The target was the RNase III domain of ribonuclease 3 from Wigglesworthia glossinidia brevipalpis: FNKLQKKMGYLFHNNIILKQALTHRSFSSKNNERLEFLGDSILNYIISDALYNNFTNIPEGKLSQMRSYLVRGNTLAEIAREFCLGDYLILGIGEVKTGGKNRDSILSNAMEAIIGGIFLDSN

The starting antibody Fv, numbered sequentially along each chain, was: VH: QITLKESGPTLVKPTQTLTLTCTVSGFSLTDEGVHWIRQPPGKALEWLGVIYYSGDKYYNAAFMSRLTITKDNSKNQVVLTMNNMDPVDTATYYCARLDGPLFAFDYWGQGTLVTVSS VL: DIQMTQSPSSLSASVGDRVTITCKASQDIDYDLAWYQQKPGKAPKLLIYDTSKRATGVPDRFSGSGYGTDFTFTISSLQPEDIATYFCQQGYSGPFTFGQGTKLEIK

Co-folded model of the target and the binder:
Amino acid sequence: FNKLQKKMGYLFHNNIILKQALTHRSFSSKNNERLEFLGDSILNYIISDALYNNFTNIPEGKLSQMRSYLVRGNTLAEIAREFCLGDYLILGIGEVKTGGKNRDSILSNAMEAIIGGIFLDSN
Amino acid sequence: QITLKESGPTLVKPTQTLTLTCTVSGFSLTDEGVHWIRQPPGKALEWLGVIYYSGDKYYNAAFMSRLTITKDNSKNQVVLTMNNMDPVDTATYYCARLDGPLFAFDYWGQGTLVTVSS
Amino acid sequence: DIQMTQSPSSLSASVGDRVTITCKASQDIDYDLAWYQQKPGKAPKLLIYDTSKRATGVPDRFSGSGYGTDFTFTISSLQPEDIATYFCQQGYSGPFTFGQGTKLEIK
């Protein structure tokens, strides 16, 4: 976990939160789904704030389209691959056998869950 | 404190069905899965299968035709059933928990030796 | 299935010696390799996970290294209480598989 935290630039005070953010529903009921829910809202807020401040002459409809593209599942999955996030995922055997460590939806959900986890751990 | 304990018969005749029970404490079967692993005398450990918190099951292909894993969440019990026992199935049978971040078995039962003999 | 081949199958050494055991996987398992100690009549005890990380309470003399298919377990200075059988386990893909073990004895 230390290598992942260094790549992300955040060191968790409570490593249980990071473990849960990396846990897929195929493995445990104490999984990342609720953290993903929280993280989705936080990510949308952060991206909206950045777009608002950096594109002052762009109408709301275009900003919404830009935000949708930036928070899209395949965009998050690409970022997850840059962190080698698949190596840290906690998956059930069936999910691993079907290529779950490299699946866009699992990687993107874990990215959102980590964001939710950082929010809970940092405040 | 997390514990797992195997119980059941220590002697089984060839062709009979083995039933072993793993009783867990310190964690809930609605939260975590339990694995079954056996060790023939003087040989390597063999992973048999897992039942996850959800009830999803995955069996080692070498045993899947005669292996069943079930659980009772309220009794904290996981049950291994293996049909058509043979003398080569003589082994110590363990239940164990896989720690996700470790990808390794951090808690093991003490094991129970099952002898298959006429 | 991923086969784990361990060497040597048995080893005799003196107290204070450096002991090295190797484990080879039949395919790339990344860093998903654990080492266990098993004393007679006892369940395995986890020593090393993720190739090189010591489990809680495991003495510093136990270490591991490797990547991909070739892994090494080392006891830097053998102690009398280290008499046991040691095995590797891959956690990369189900079915999880184990090395056949190395029986370690004191001269």

Every structure and every effect on binding here was computed rather than measured.

The first step, VH Y52H + VL G94W, ranked far worse than the start. VH Tyr52 had rested against the target's Phe27 and Gly92 and hydrogen-bonded to the backbone of Ile93, while the backbone of VL Gly94 had bonded to target Lys97. The variant could not be placed reliably on the target, so we cannot tell which replacement did the damage.

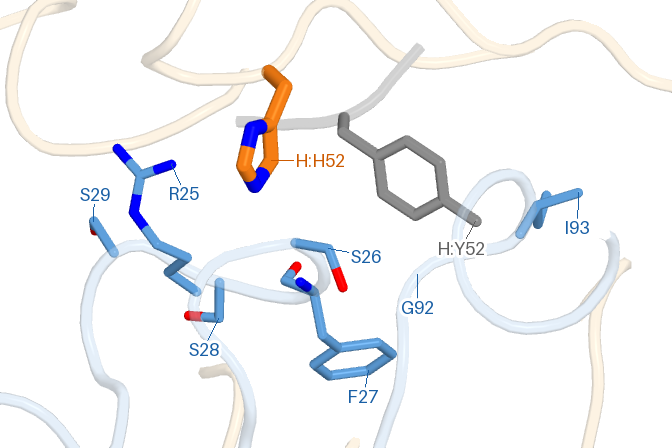
VH Y52H, with the old side chain in gray, the new one in orange, and target residues including Phe27, Gly92 and Ile93 in blue. Each close-up shows one of several predicted models, with close polar atoms joined by dashes; some don't hold up in repeat predictions, and the text doesn't count them.

Again from the start, VH F103Y + VL D30A ranked better. VH Tyr103 kept the ring's contact with target Ile90 and added hydrogen bonds to the backbone of Leu89 and Leu91, which phenylalanine, lacking a hydroxyl, could not offer. VL Ala30 made no lasting contact, but it removed a negative charge near target Asp87. Either change could have helped, and both were carried into the running best.

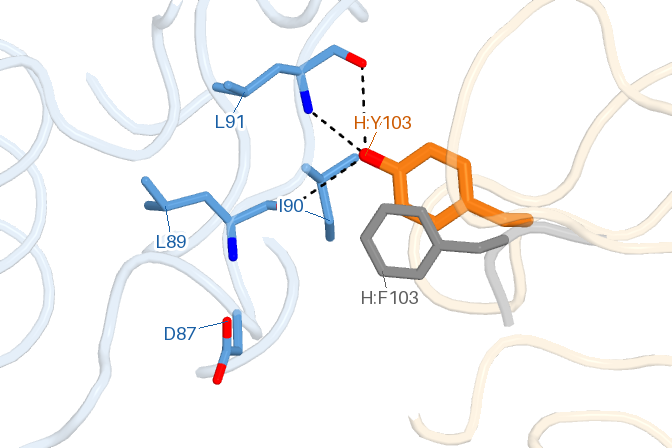
VH F103Y beside target Asp87, Leu89, Ile90 and Leu91.

Next, VH Y58D scored below the running best. The tyrosine had lain against target Ile93 and Gly94, and aspartate traded that packing for a hydrogen bond to the Gly94 backbone. VH Tyr52 also lost touch with target Phe27, and VH Tyr103 lost its bond to target Leu89. Apparently a small polar group could not make up for the ring.

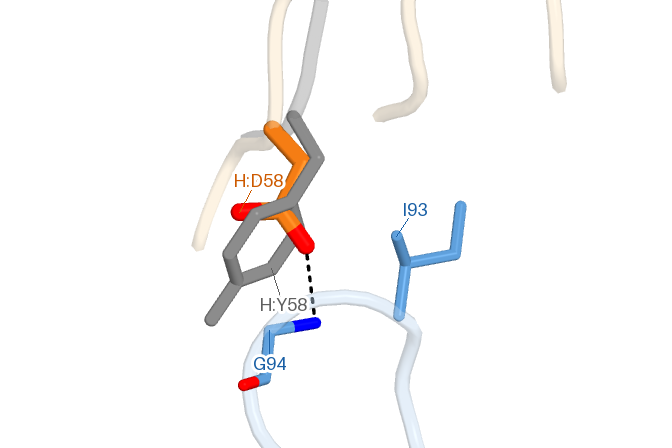
VH Y58D with target Ile93 and Gly94.

VH L102P was computed to be favorable. Leucine at this CDR-H3 position had made no consistent contact, whereas proline sat against target Ile90. Its compact ring probably suited that hydrophobic surface, and it may also have steadied the loop. The running best now included VH Pro102.

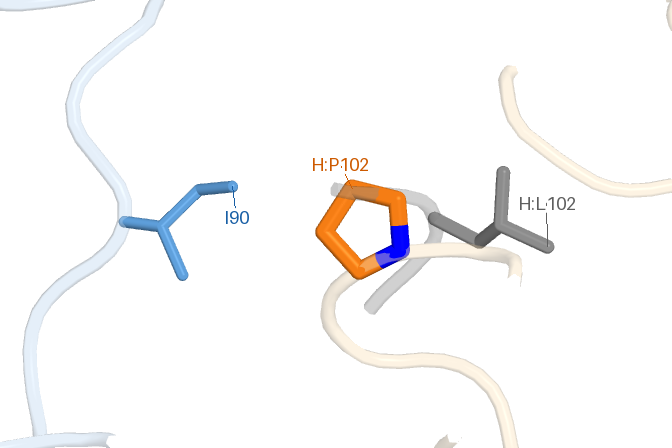
VH L102P next to target Ile90.

With VH V50W + Y58F + Y103W, the design was far less likely to bind, by the model. Beforehand, VH Val50 had grazed target Ile93, VH Tyr58 had covered target Gly94, and VH Tyr103 had bonded to the backbone of target Leu91. The bulky tryptophans may have crowded the interface, but no trustworthy complex emerged to test that idea. None of the replacements was kept.

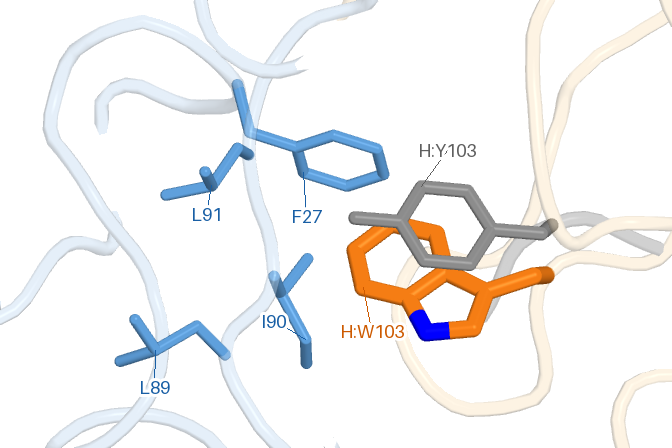
VH Y103W laid onto the earlier design's pose, with target Phe27, Leu89, Ile90 and Leu91.

VH D31K gave a poorer predicted binder than the running best. Aspartate had engaged target Ser28 and Ser29 through its backbone, and Ser29 through its side chain as well. Lysine still made backbone bonds to both serines, but the side-chain bond was gone. That suggests the short carboxylate itself mattered here.

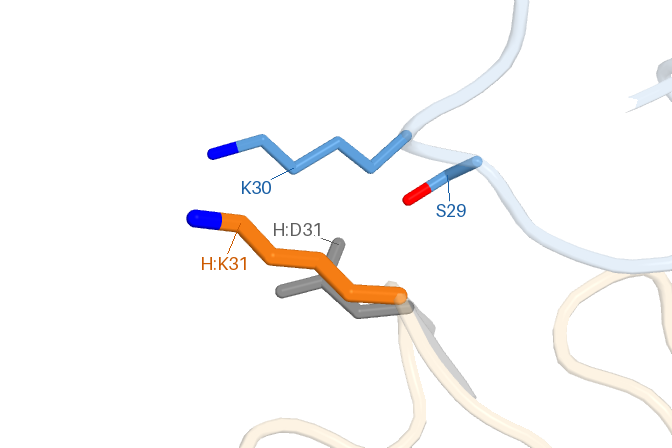
VH D31K near target Ser29 and Lys30.

Then came VH L98P + VL A30D + VL S93D, which scored above the running best. Where VL Ser93 had had no stable partner, aspartate lay against target Lys97 and formed a salt bridge with it. VH Tyr58 now reached that lysine too, and VH Pro102 gained contact with target Phe27. VH Pro98 only brushed Phe27, as leucine had, and VL Asp30 put a like charge back near target Asp87. The salt bridge is the most plausible source of the gain, although no step isolated it. All three replacements went forward.

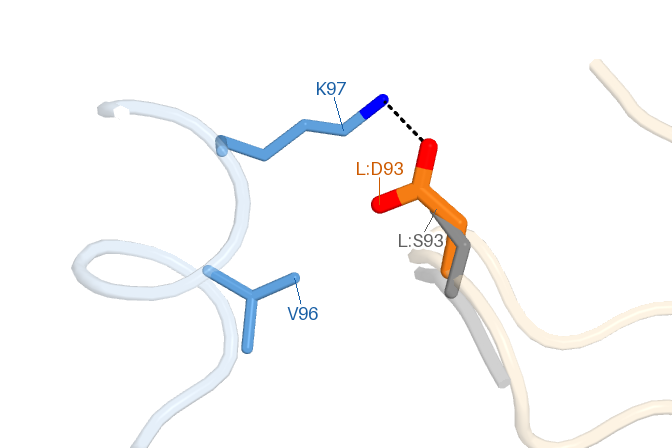
VL S93D alongside target Val96 and Lys97.

VH G55D ranked about the same as the running best. Neither glycine nor aspartate held any regular contact with the target, so the added charge presumably had little to act on. The running best kept its glycine.

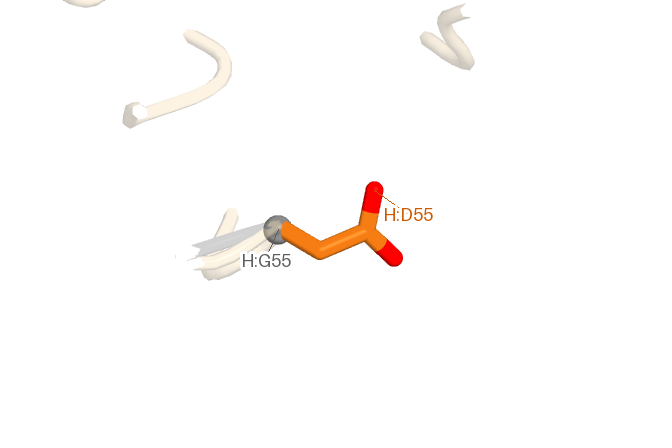
VH G55D, with no target residue close enough to be drawn.

The step VH D31E + VH P102G + VL K53T was computed to be unfavorable. The longer VH Glu31 reached target Lys30 for a salt bridge but gave up the side-chain bond to Ser29. VH Gly102 lost the proline's packing against target Phe27 and Ile90, and VL Thr53 lost a marginal contact with target Phe1. The neighbors shifted too: the backbones of VH Asp99 and Gly100 let go of target Lys19, which formed a salt bridge with Asp99 instead. Notice that new salt bridges did not guarantee a better ranking.

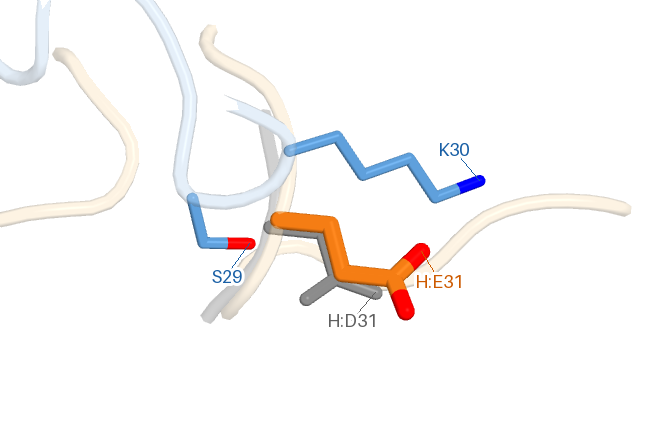
VH D31E with target Ser29 and Lys30.

VH Y53D + A104G scored far below the running best. VH Tyr53 had spread across the target loop at Arg25, Phe27, Ser28 and Ser29 and hydrogen-bonded to the Arg25 backbone, while VH Ala104 had made no persistent contact. Losing the tyrosine is the likelier cause, but the variant's placement was too uncertain to read, and the glycine might have loosened CDR-H3.

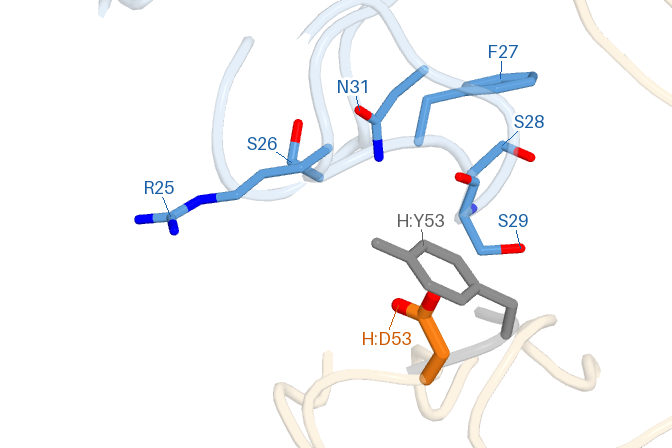
VH Y53D beside target Arg25 through Ser29 and Asn31.

VH D31E + P102G, this time with VL Lys53 left in place, ranked worse than the running best. As before, VH Glu31 exchanged the side-chain bond to target Ser29 for a salt bridge with Lys30, VH Gly102 lost the packing, and the backbone bonds to target Lys19 disappeared. So the earlier decline had not required the VL replacement, though the two VH replacements remained entangled.

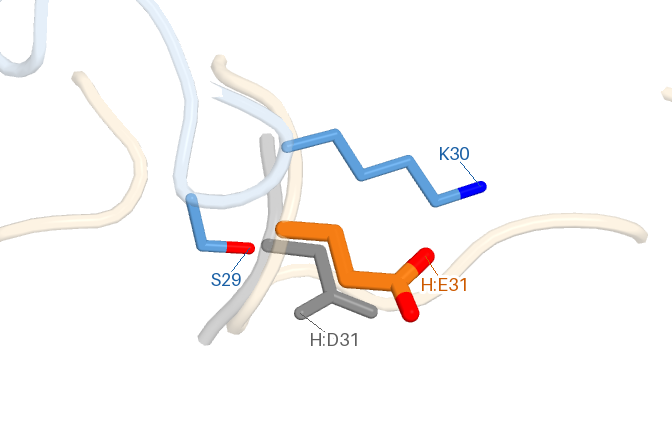
VH D31E shown near Ser29 and Lys30 of the target.

By the model, VH D31T + VL D93Q was less likely to bind. VH Thr31 preserved the backbone bonds and touched target Lys30 but, like lysine and glutamate, made no side-chain bond to Ser29. Neutral VL Gln93 lost both the packing and the salt bridge at target Lys97, and VH Tyr58 and VL Gly94 lost their hold on that lysine too. This fits the idea that VL Asp93 held Lys97 in place for other partners, although either replacement could have contributed to the drop.

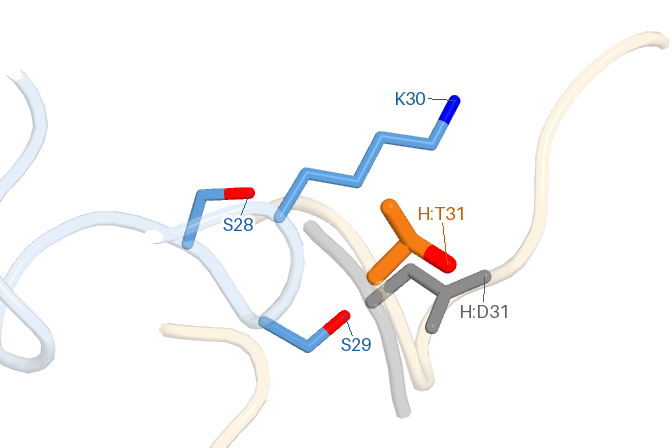
VH D31T with target Ser28, Ser29 and Lys30.

VH Y58D + P102Q made a far poorer predicted binder. VH Asp58 still touched target Ile93 and bonded to the Gly94 backbone, but it no longer packed against Gly94 or Lys97. VH Gln102 kept neither of the proline's partners, target Phe27 and Ile90. The losses spread to the VL Asp93 salt bridge and to the contact between VH Tyr52 and target Phe27. Y58D alone had cost less, which hints that the proline mattered too, though that step began from an earlier design.

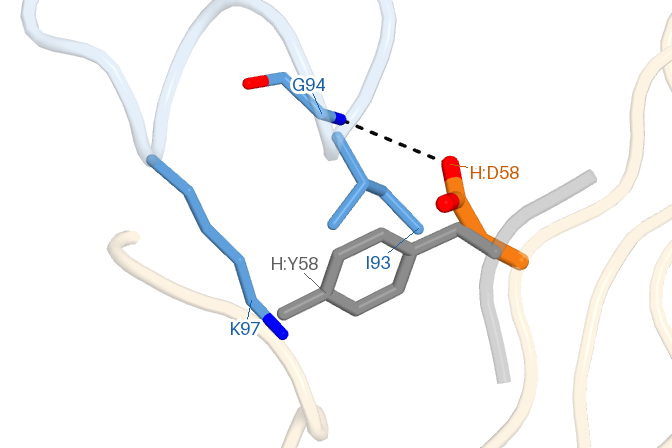
VH Y58D beside target Ile93, Gly94 and Lys97.

The combination VH Y53L + G100D + P102A was computed to be strongly unfavorable. VH Leu53 retained contact with target Ser28 and Ser29 but not with Arg25 or Phe27. VH Asp100 lost the glycine's backbone bond to target Lys19, and VH Ala102 merely skimmed target Phe27 and left Ile90. Several parts of the interface thinned at once, so no single replacement can take the blame.

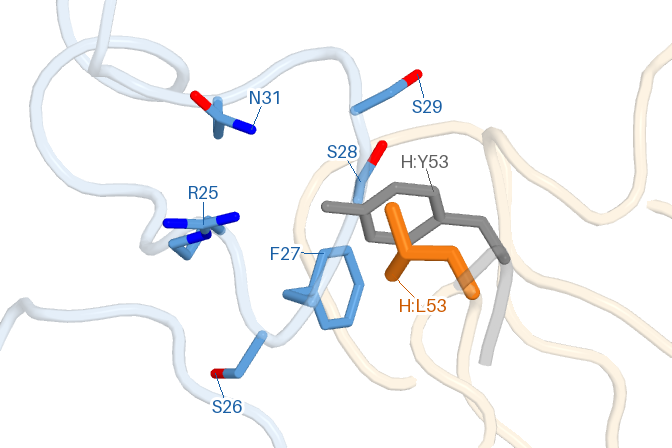
VH Y53L with target Arg25 through Ser29 and Asn31.

VH Y53L on its own scored below the running best. Leucine again reached only the target's Ser28 and Ser29, and VH Tyr58 slipped off target Gly94. Hydrophobicity alone seemed insufficient where tyrosine had supplied both a broad ring and a hydrogen bond. The drop was smaller than in the previous step, implying that VH G100D, P102A or both had added to that loss.

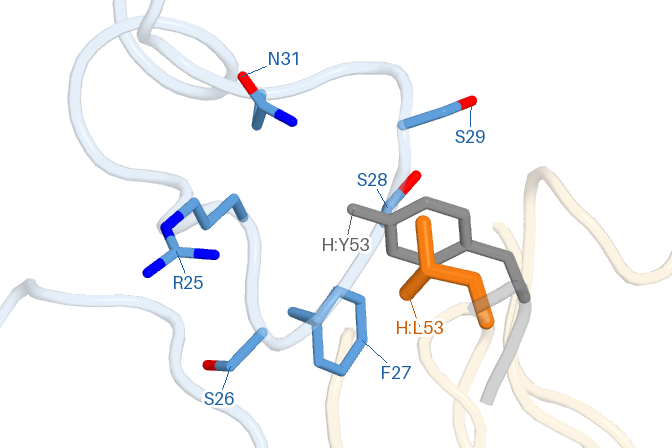
VH Y53L near the target loop containing Arg25, Phe27, Ser28 and Ser29.

The best design overall was therefore the one from the seventh step. It carried VH L98P + L102P + F103Y and VL S93D, with VL Asp30 back as it began. It ranked far better than the start, and its interface was predicted with confidence. Its sequence was: VH: QITLKESGPTLVKPTQTLTLTCTVSGFSLTDEGVHWIRQPPGKALEWLGVIYYSGDKYYNAAFMSRLTITKDNSKNQVVLTMNNMDPVDTATYYCARPDGPPYAFDYWGQGTLVTVSS VL: DIQMTQSPSSLSASVGDRVTITCKASQDIDYDLAWYQQKPGKAPKLLIYDTSKRATGVPDRFSGSGYGTDFTFTISSLQPEDIATYFCQQGYDGPFTFGQGTKLEIK

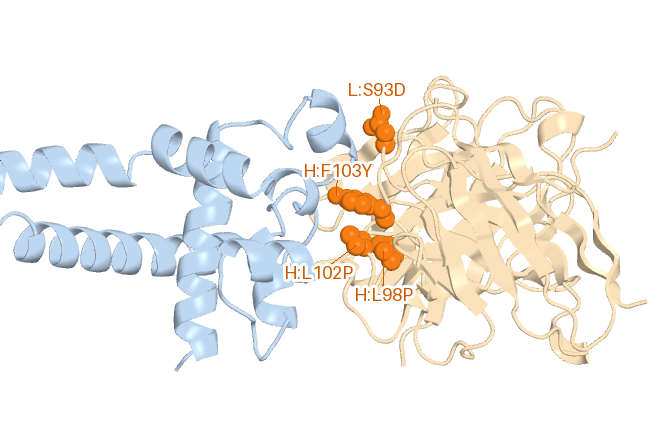
The whole final complex, with the target in pale blue, the binder in pale orange, and side chains that differ from the start as orange spheres.

So what did this target want from a binder? The predictions favored aromatic rings over its Arg25 to Ser29 loop and its Gly92 to Lys97 stretch. Tyrosines at VH 52, 53 and 58 supplied them, while VH Trp47 and VL Phe96, which were never varied, leaned on target Ile93. Around target Phe27 and Ile90, the predictions favored proline at VH 102, and the better designs had tyrosine at VH 103, bonded to the backbone of target Leu91. At the polar edges they favored aspartates, at VH 31 for target Ser29 and at VL 93 for target Lys97, with the backbone of VH Asp99 and Gly100 meeting target Lys19.

The variants to avoid, by these predictions, were those that swapped the CDR-H2 tyrosines for smaller or charged side chains, gave up VH Pro102 or the aspartates at VH 31 and VL 93, or included new tryptophans at the interface. Much of that evidence came from combined replacements, but one pattern recurred: a new hydrogen bond or salt bridge did not rescue a variant that had also lost packing.